Substitutions in a minibinder against the toxin RelE

Our target is Streptomyces RelE, the mRNA-degrading toxin of the RelBE toxin-antitoxin system: MTWRVLWEPAALNAATGHLKDDPQGVDALLRATDQLAEDERPEGSRAWGVDHRRLHHGPWRILYRIDAEARTLHIEHIGRTVM

Our starting design is a 90-residue minibinder: HLTRRERAMKRIKILRPEIRAFKRQIIKKLAQILKLNEQIEAIIEATGEGGPGAAEIKAKRKEIAKLGKEINALNIKVRENRKEILMLLQ

A model of the two together, with the target as the first chain:
């Protein structure tokens, strides 16, 4: 059972902010969001309101919406913890 | 004649490089979006939002939206190749 994974424009824009300083991290981010297609509730994710989940993957925080009717996960927001 | 396993491995040798190529295209398109956003910010700084550069901003935002759709299509292709590899390894 596979989900379509679609990036919203704001999430893509946020990802571009890390291209210069962490290109390998952006590649890991793309891999993490692509893996959601096979498991919409992976280890490291938690419910965030009614139809959203938040995934922590390394330094990345990924907010996505589960649209069960369209079988689509919408990547809505990307954050990165910098320490 | 090739065995089933040998045919599977031959196919995987094609699919993996395609995944790498799709991922490189995604990164390139993300870099294009970044450049377009920087250009939009420069126009706003120079002329204000809604000033003489408004048509150019609108055109660049349309191009960003197109690049986003292309990235989503490429992600689908990456996932399709990974799925086929998994099936071939079973």
């Amino acid at each position: 059972m596979t989900w379509r994974v679609l990036w919203e424009p704001a999430a893509l824009n946020a990802a571009t902010g890390h291209l210069k300083d962490d290109p390998q991290g952006v590649d890991a981010l793309l891999r993490a969001t692509d893996q959601l297609a096979e498991d919409e509730r992976p280890e490291g994710s938690r419910a965030w309101g009614v139809d959203h989940r938040r995934l922590h993957h390394g330094p990345w925080r990924i907010l996505y919406r589960i649209d069960a009717e369209a079988r689509t996960l919408h990547i809505e927001h990307i954050g990165r913890t910098v320490m | 004649h090739l065995t089933r396993r040998e045919r599977a491995m031959k196919r995987i040798k094609i699919l993996r490089p395609e995944i790498r190529a799709f991922k490189r295209q995604i990164i390139k398109k993300l870099a294009q979006i970044l450049k377009l956003n920087e250009q939009i910010e420069a126009i706003i700084e120079a002329t204000g939002e809604g000033g003489p550069g408004a048509a150019e901003i609108k055109a660049k935002r349309k191009e960003i939206a197109k690049l986003g759709k292309e990235i989503n299509a490429l992600n689908i292709k990456v996932r399709e190749n990974r799925k086929e590899i998994l099936m071939l390894l079973q």

Two binder helices face the site. The first lies along target helices bearing Thr16 and Leu30, and the second reaches the target strand around Trp7. All structures and effects on binding here are computed, with nothing measured experimentally. Each mutant is made from the running best, initially the starting design, and compared with it.

We begin with threonine in place of Ile33, which rests against target Thr16, and aspartate in place of Val78, which grazes target Asp34. Predicted binding is reduced, and the binder cannot be placed reliably. Lost nonpolar contact or repulsion between the aspartates could be responsible.

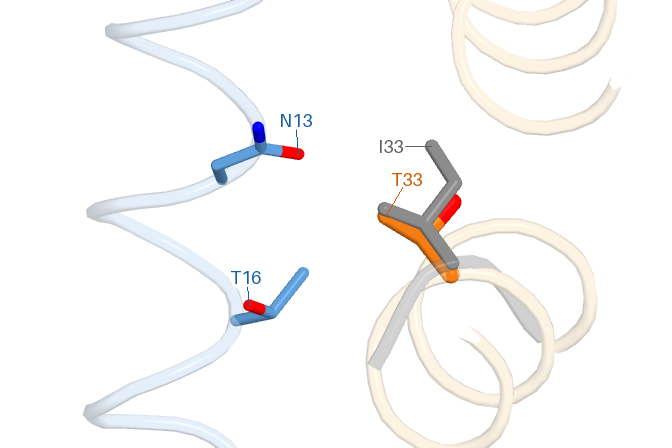
Threonine (orange) in place of binder Ile33 (gray), with target Asn13 and Thr16 (blue). Dashes in these pictures mark polar contacts in a single prediction; the text goes by what most predictions agree on, which may be fewer bonds.

Next comes arginine in place of binder Leu30, which also lies against target Thr16. The modelled interaction gets much weaker. No dependable arrangement emerges, plausibly because a long, charged side chain suits this largely nonpolar patch poorly.

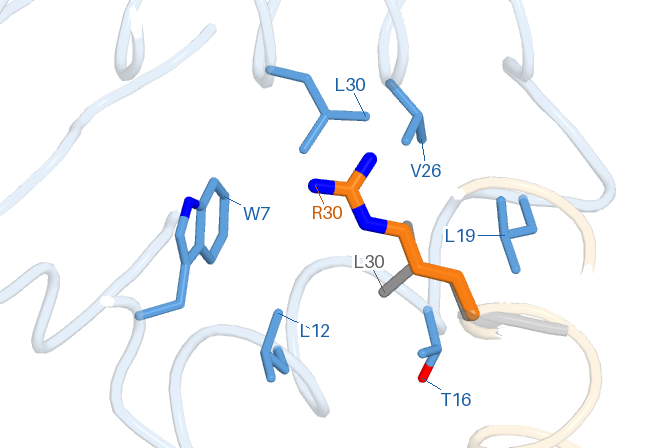
Arginine in place of binder Leu30, overlaid on the earlier pose, with target Leu12, Thr16, Leu19 and Val26.

Now put proline in place of the same Leu30, opposite target Thr16. Predicted affinity decreases sharply, leaving the complex uncertain. Proline lacks leucine's reach and a backbone hydrogen bond donor, so both the packing and the helix may suffer.

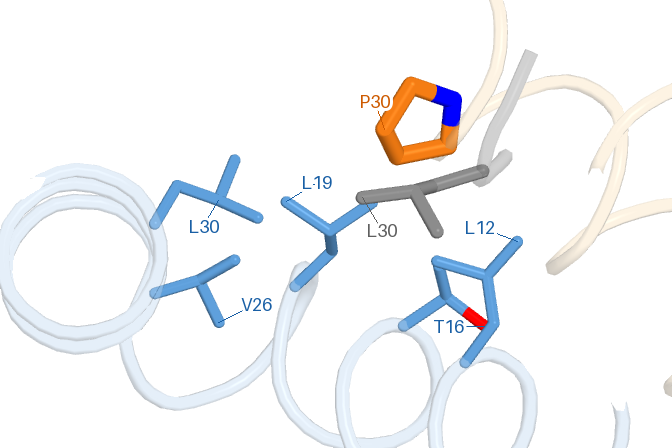
Proline in place of binder Leu30, with target Leu12, Thr16 and Leu19.

On the second helix, we have tyrosine in place of Val78, at the edge of target Asp34. This mutant comes out behind in the prediction. Its contacts are unresolved, though the ring may be too bulky here.

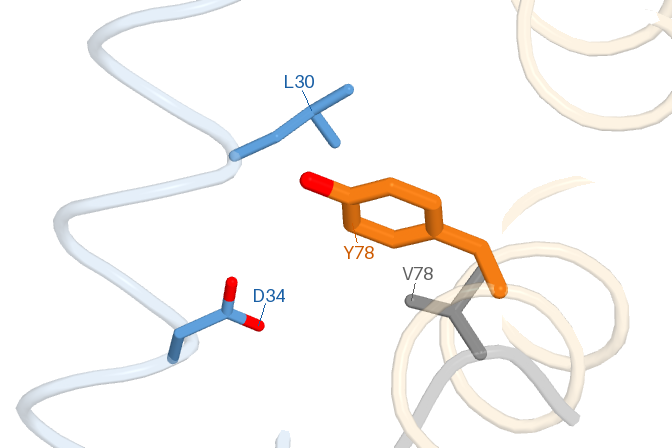
Tyrosine in place of binder Val78, with target Leu30 and Asp34.

Valine in place of Ile33 trims one carbon from a side chain touching target Thr16. The substitution is predicted to be damaging. Without a trustworthy structure, we can only infer that this position needs more reach.

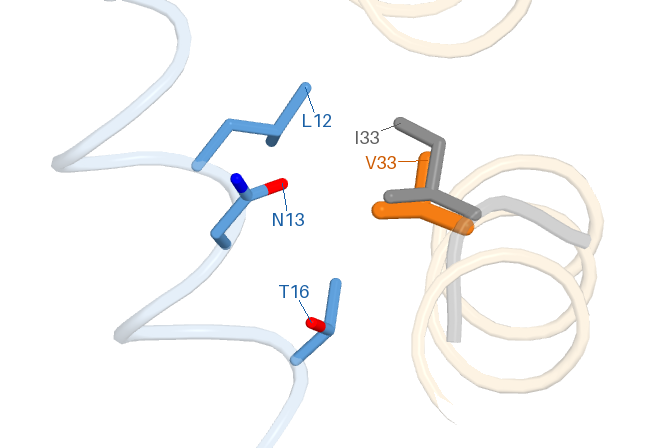
Valine in place of binder Ile33, with target Leu12, Asn13 and Thr16.

Another mutant combines leucine in place of Ile27, which brushes target Val26 and Leu30, with glutamine in place of Asn37, which hydrogen bonds to target Asn13. The modelled interaction gets weaker, and its geometry is unclear. Both substitutions preserve chemical character, so shape or length probably matters at one position or both.

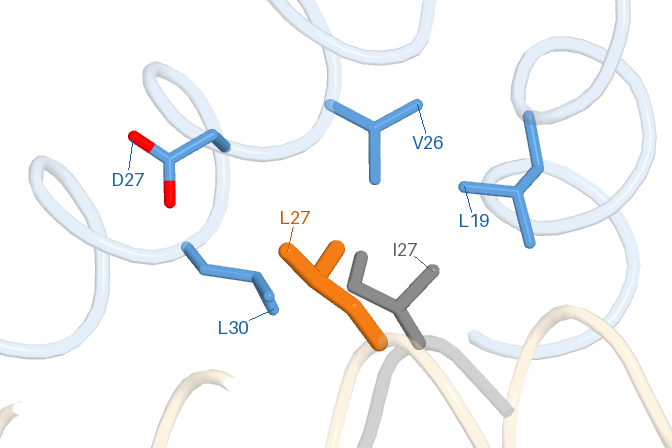
Leucine in place of binder Ile27, with target Val26, Asp27 and Leu30.

Consider glutamine in place of Leu34, which contacts target Thr16, together with tryptophan in place of Asn75, which skims target Trp7 and Asp34. Predicted affinity decreases, with no settled placement. Glutamine may weaken nonpolar packing, or tryptophan may crowd the interface.

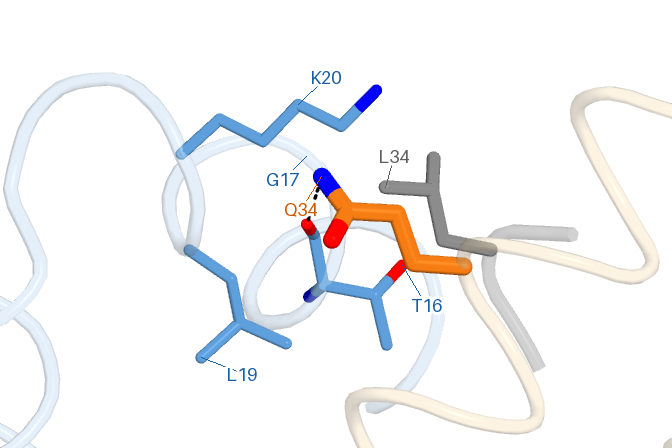
Glutamine in place of binder Leu34, with target Thr16, Leu19 and Lys20.

Now take arginine in place of Lys23, whose positive charge sits near that of target Arg31. Predicted binding is greatly improved, and this becomes the running best. Arg23 still neighbours that like charge, but lies against Arg31 and forms a salt bridge with target Asp34. Its longer reach and flat guanidinium group probably allow both.

The surroundings shift too. Binder Arg79 and Arg82 give up their salt bridges to target Asp34, and Arg79 hydrogen bonds to target Thr2. Binder Ile27 and Leu30 gain contact with target Asp27 and Leu12, respectively.

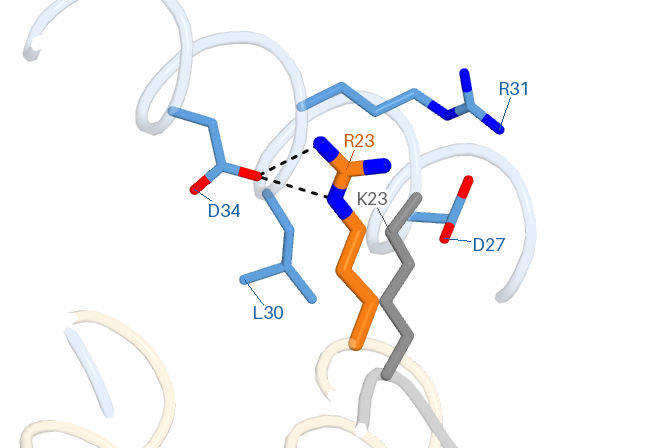
Arginine in place of binder Lys23, with target Arg31 and Asp34.

With Arg23 carried forward, lysine in place of binder Glu38 reverses a charge that pairs with target Lys20. Predicted binding is essentially unchanged, and the running best stands. The new lysine finds no lasting partner, suggesting that the salt bridge contributes little, as is common for pairs exposed to water.

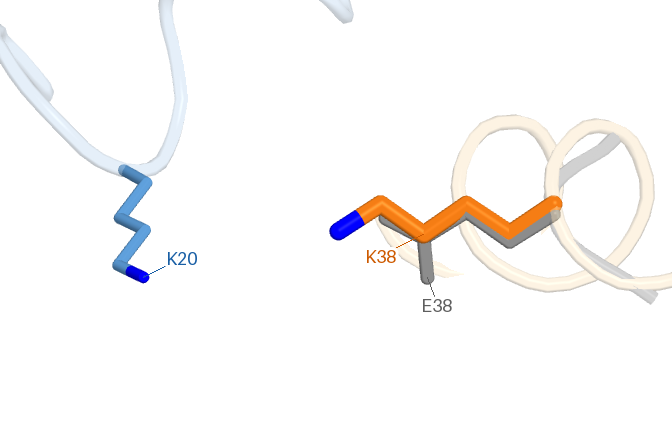
Lysine in place of binder Glu38, with target Lys20.

Alanine in place of binder Leu30 shortens a side chain now touching target Leu12 and Thr16. The mutant comes out far behind in the prediction, with no clear binding mode. Alanine is uncharged and favors helices, so the common thread with arginine and proline seems to be the loss of leucine's nonpolar fit.

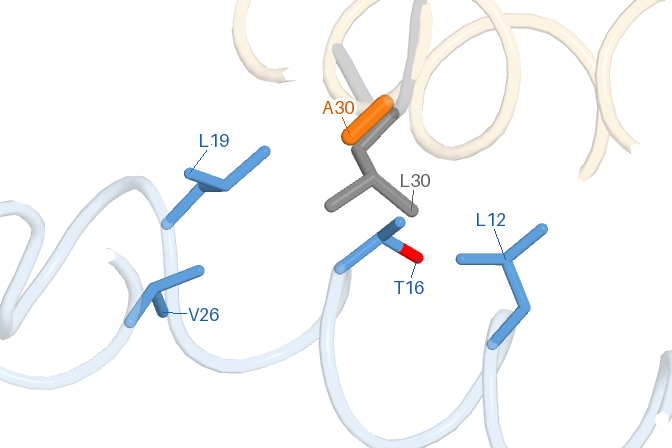
Alanine in place of binder Leu30, with target Leu12, Thr16, Leu19 and Val26.

Next we have tyrosine in place of Ala31 and tryptophan in place of Asn72. The alanine just reaches target Leu19, while the asparagine lies against target Leu6 and Trp7 and hydrogen bonds to the Trp7 backbone. Predicted affinity decreases steeply. The new contacts are uncertain, but losing that bond or accommodating the large rings could explain it.

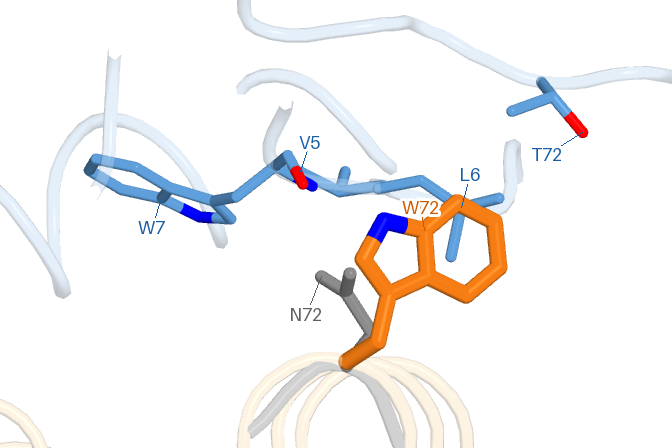
Tryptophan in place of binder Asn72, overlaid on the earlier pose, with target Val5, Leu6 and Trp7.

A different pairing puts valine in place of Asn72, the partner of that backbone, and serine in place of Asn75, lightly touching target Val5, Trp7 and Asp34. This is predicted to be severely damaging, and yields no reliable complex. Valine's side chain cannot hydrogen bond, which again points toward Asn72, although neither mutant isolates it.

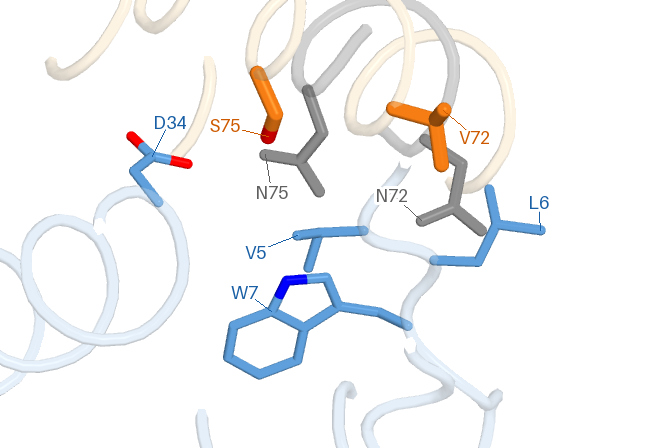
Valine and serine in place of binder Asn72 and Asn75, with target Val5, Leu6, Trp7 and Asp34.

Now consider valine in place of Ile26, which meets target Leu30, and glutamine in place of Arg79. That arginine runs along target Thr2, Trp3 and the like-charged Arg4, hydrogen bonding to the Thr2 side chain and the backbone of Thr2 and Trp3. The modelled interaction gets stronger, and both substitutions join the running best.

Binder Val26 keeps the contact with target Leu30. Gln79 hydrogen bonds to the target's Val5 backbone and Asp34 and touches its Ala37, while binder Ile76 gains contact with target Leu6. A neutral amide may help by linking strand and helix without repelling Arg4, but the valine's share is unknown.

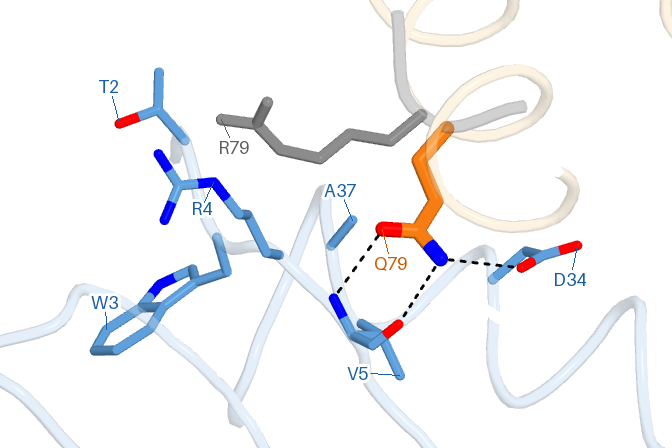
Glutamine in place of binder Arg79, with target Thr2, Arg4, Val5, Asp34 and Ala37.

Asparagine in place of Ile27 puts a polar group where the binder leans on target Leu30. It is predicted to be tolerated, with no gain, and is not kept. A new hydrogen bond to target Asp27, and contact between the two chains' Leu30 residues, may offset the lost packing.

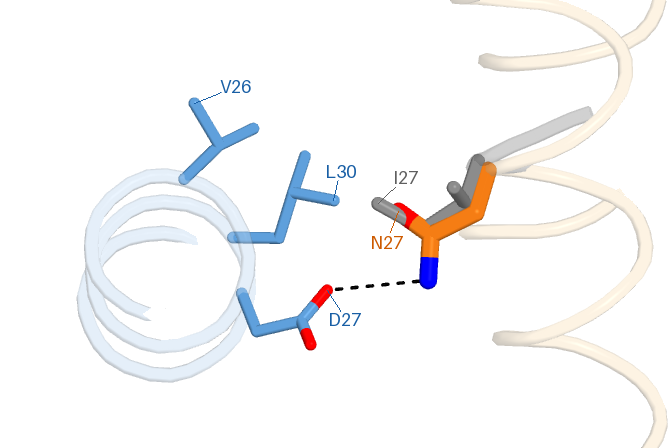
Asparagine in place of binder Ile27, with target Val26, Asp27 and Leu30.

Next is tryptophan in place of Arg23, the partner of target Arg31 and Asp34, with asparagine in place of Leu86, which rests on target Glu38. Predicted binding is greatly reduced. Trp23 lies against target Leu30, Arg31 and Asp34 but cannot form a salt bridge, and Asn86 hardly reaches Glu38. Binder Gln79 loses target Asp34, while binder Arg82 switches to it from Glu38. This disrupted polar network is a likely cause, though either substitution could contribute.

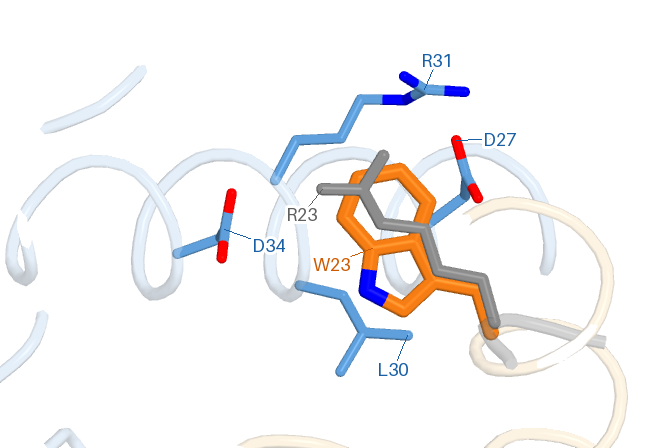
Tryptophan in place of binder Arg23, with target Leu30, Arg31 and Asp34.

With methionine in place of Ile33, the neighbour of target Thr16, predicted affinity stays about level, and isoleucine remains. Methionine touches target Leu12 instead. Given the threonine and valine mutants, sufficient nonpolar length seems to matter more than exact shape.

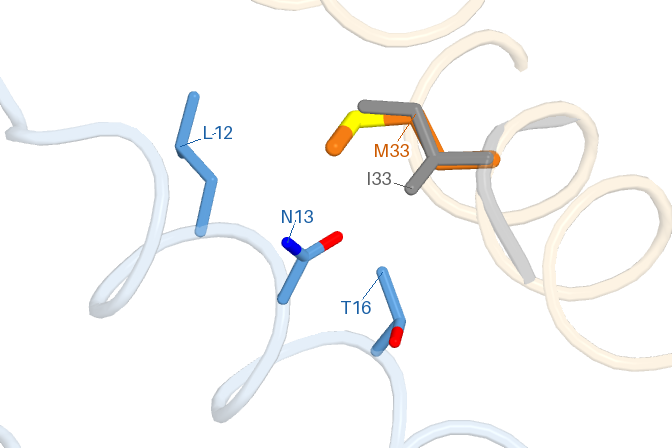
Methionine in place of binder Ile33, with target Leu12, Asn13 and Thr16.

Lysine in place of Leu86 brings a positive charge to the contact with target Glu38. Predicted binding is practically unchanged, so the running best stands. Lysine makes no persistent contact, suggesting that this position is dispensable and that the earlier tryptophan and asparagine mutant suffers mainly from losing Arg23.

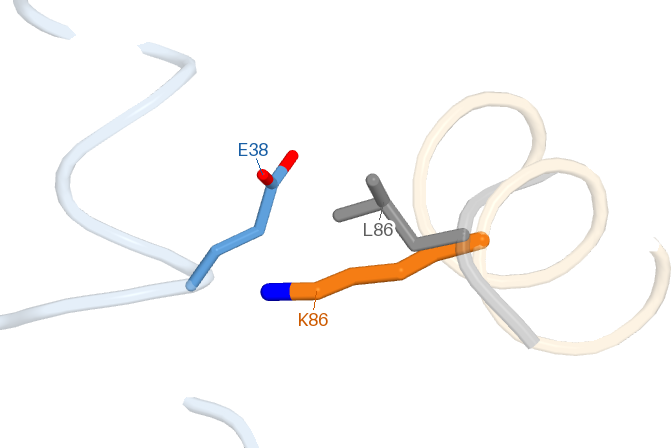
Lysine in place of binder Leu86, with target Glu38.

The best design overall carries Arg23, Val26 and Gln79, and comes out far ahead of the start in the prediction, with a confidently modelled interface: HLTRRERAMKRIKILRPEIRAFRRQVIKKLAQILKLNEQIEAIIEATGEGGPGAAEIKAKRKEIAKLGKEINALNIKVQENRKEILMLLQ

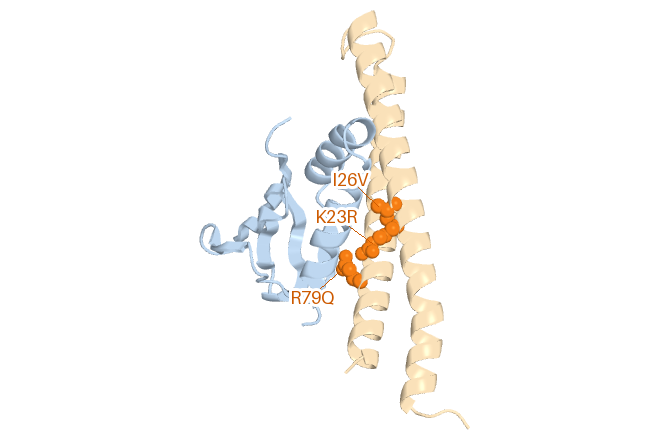
The final complex, with the target pale blue, the binder pale orange, and binder Arg23, Val26 and Gln79 as orange spheres.

So what does RelE want from a binder? The predictions favor arginine at binder position 23, against target Arg31 and paired with Asp34, and leucine at position 30, on the patch around target Thr16. Beside it, position 33 suits a nonpolar side chain as large as isoleucine or methionine. On the less direct evidence of paired substitutions, they also favor amides that hydrogen bond to the target strand's backbone: asparagine at 72 and glutamine at 79, the latter alongside valine at 26.

Binder positions 27, 38 and 86 appear more forgiving. The predictions argue against charge, proline or a small side chain at 30, shortening at 33 and a bulky ring at 78, and probably against giving up the polar contacts of Arg23 or Asn72.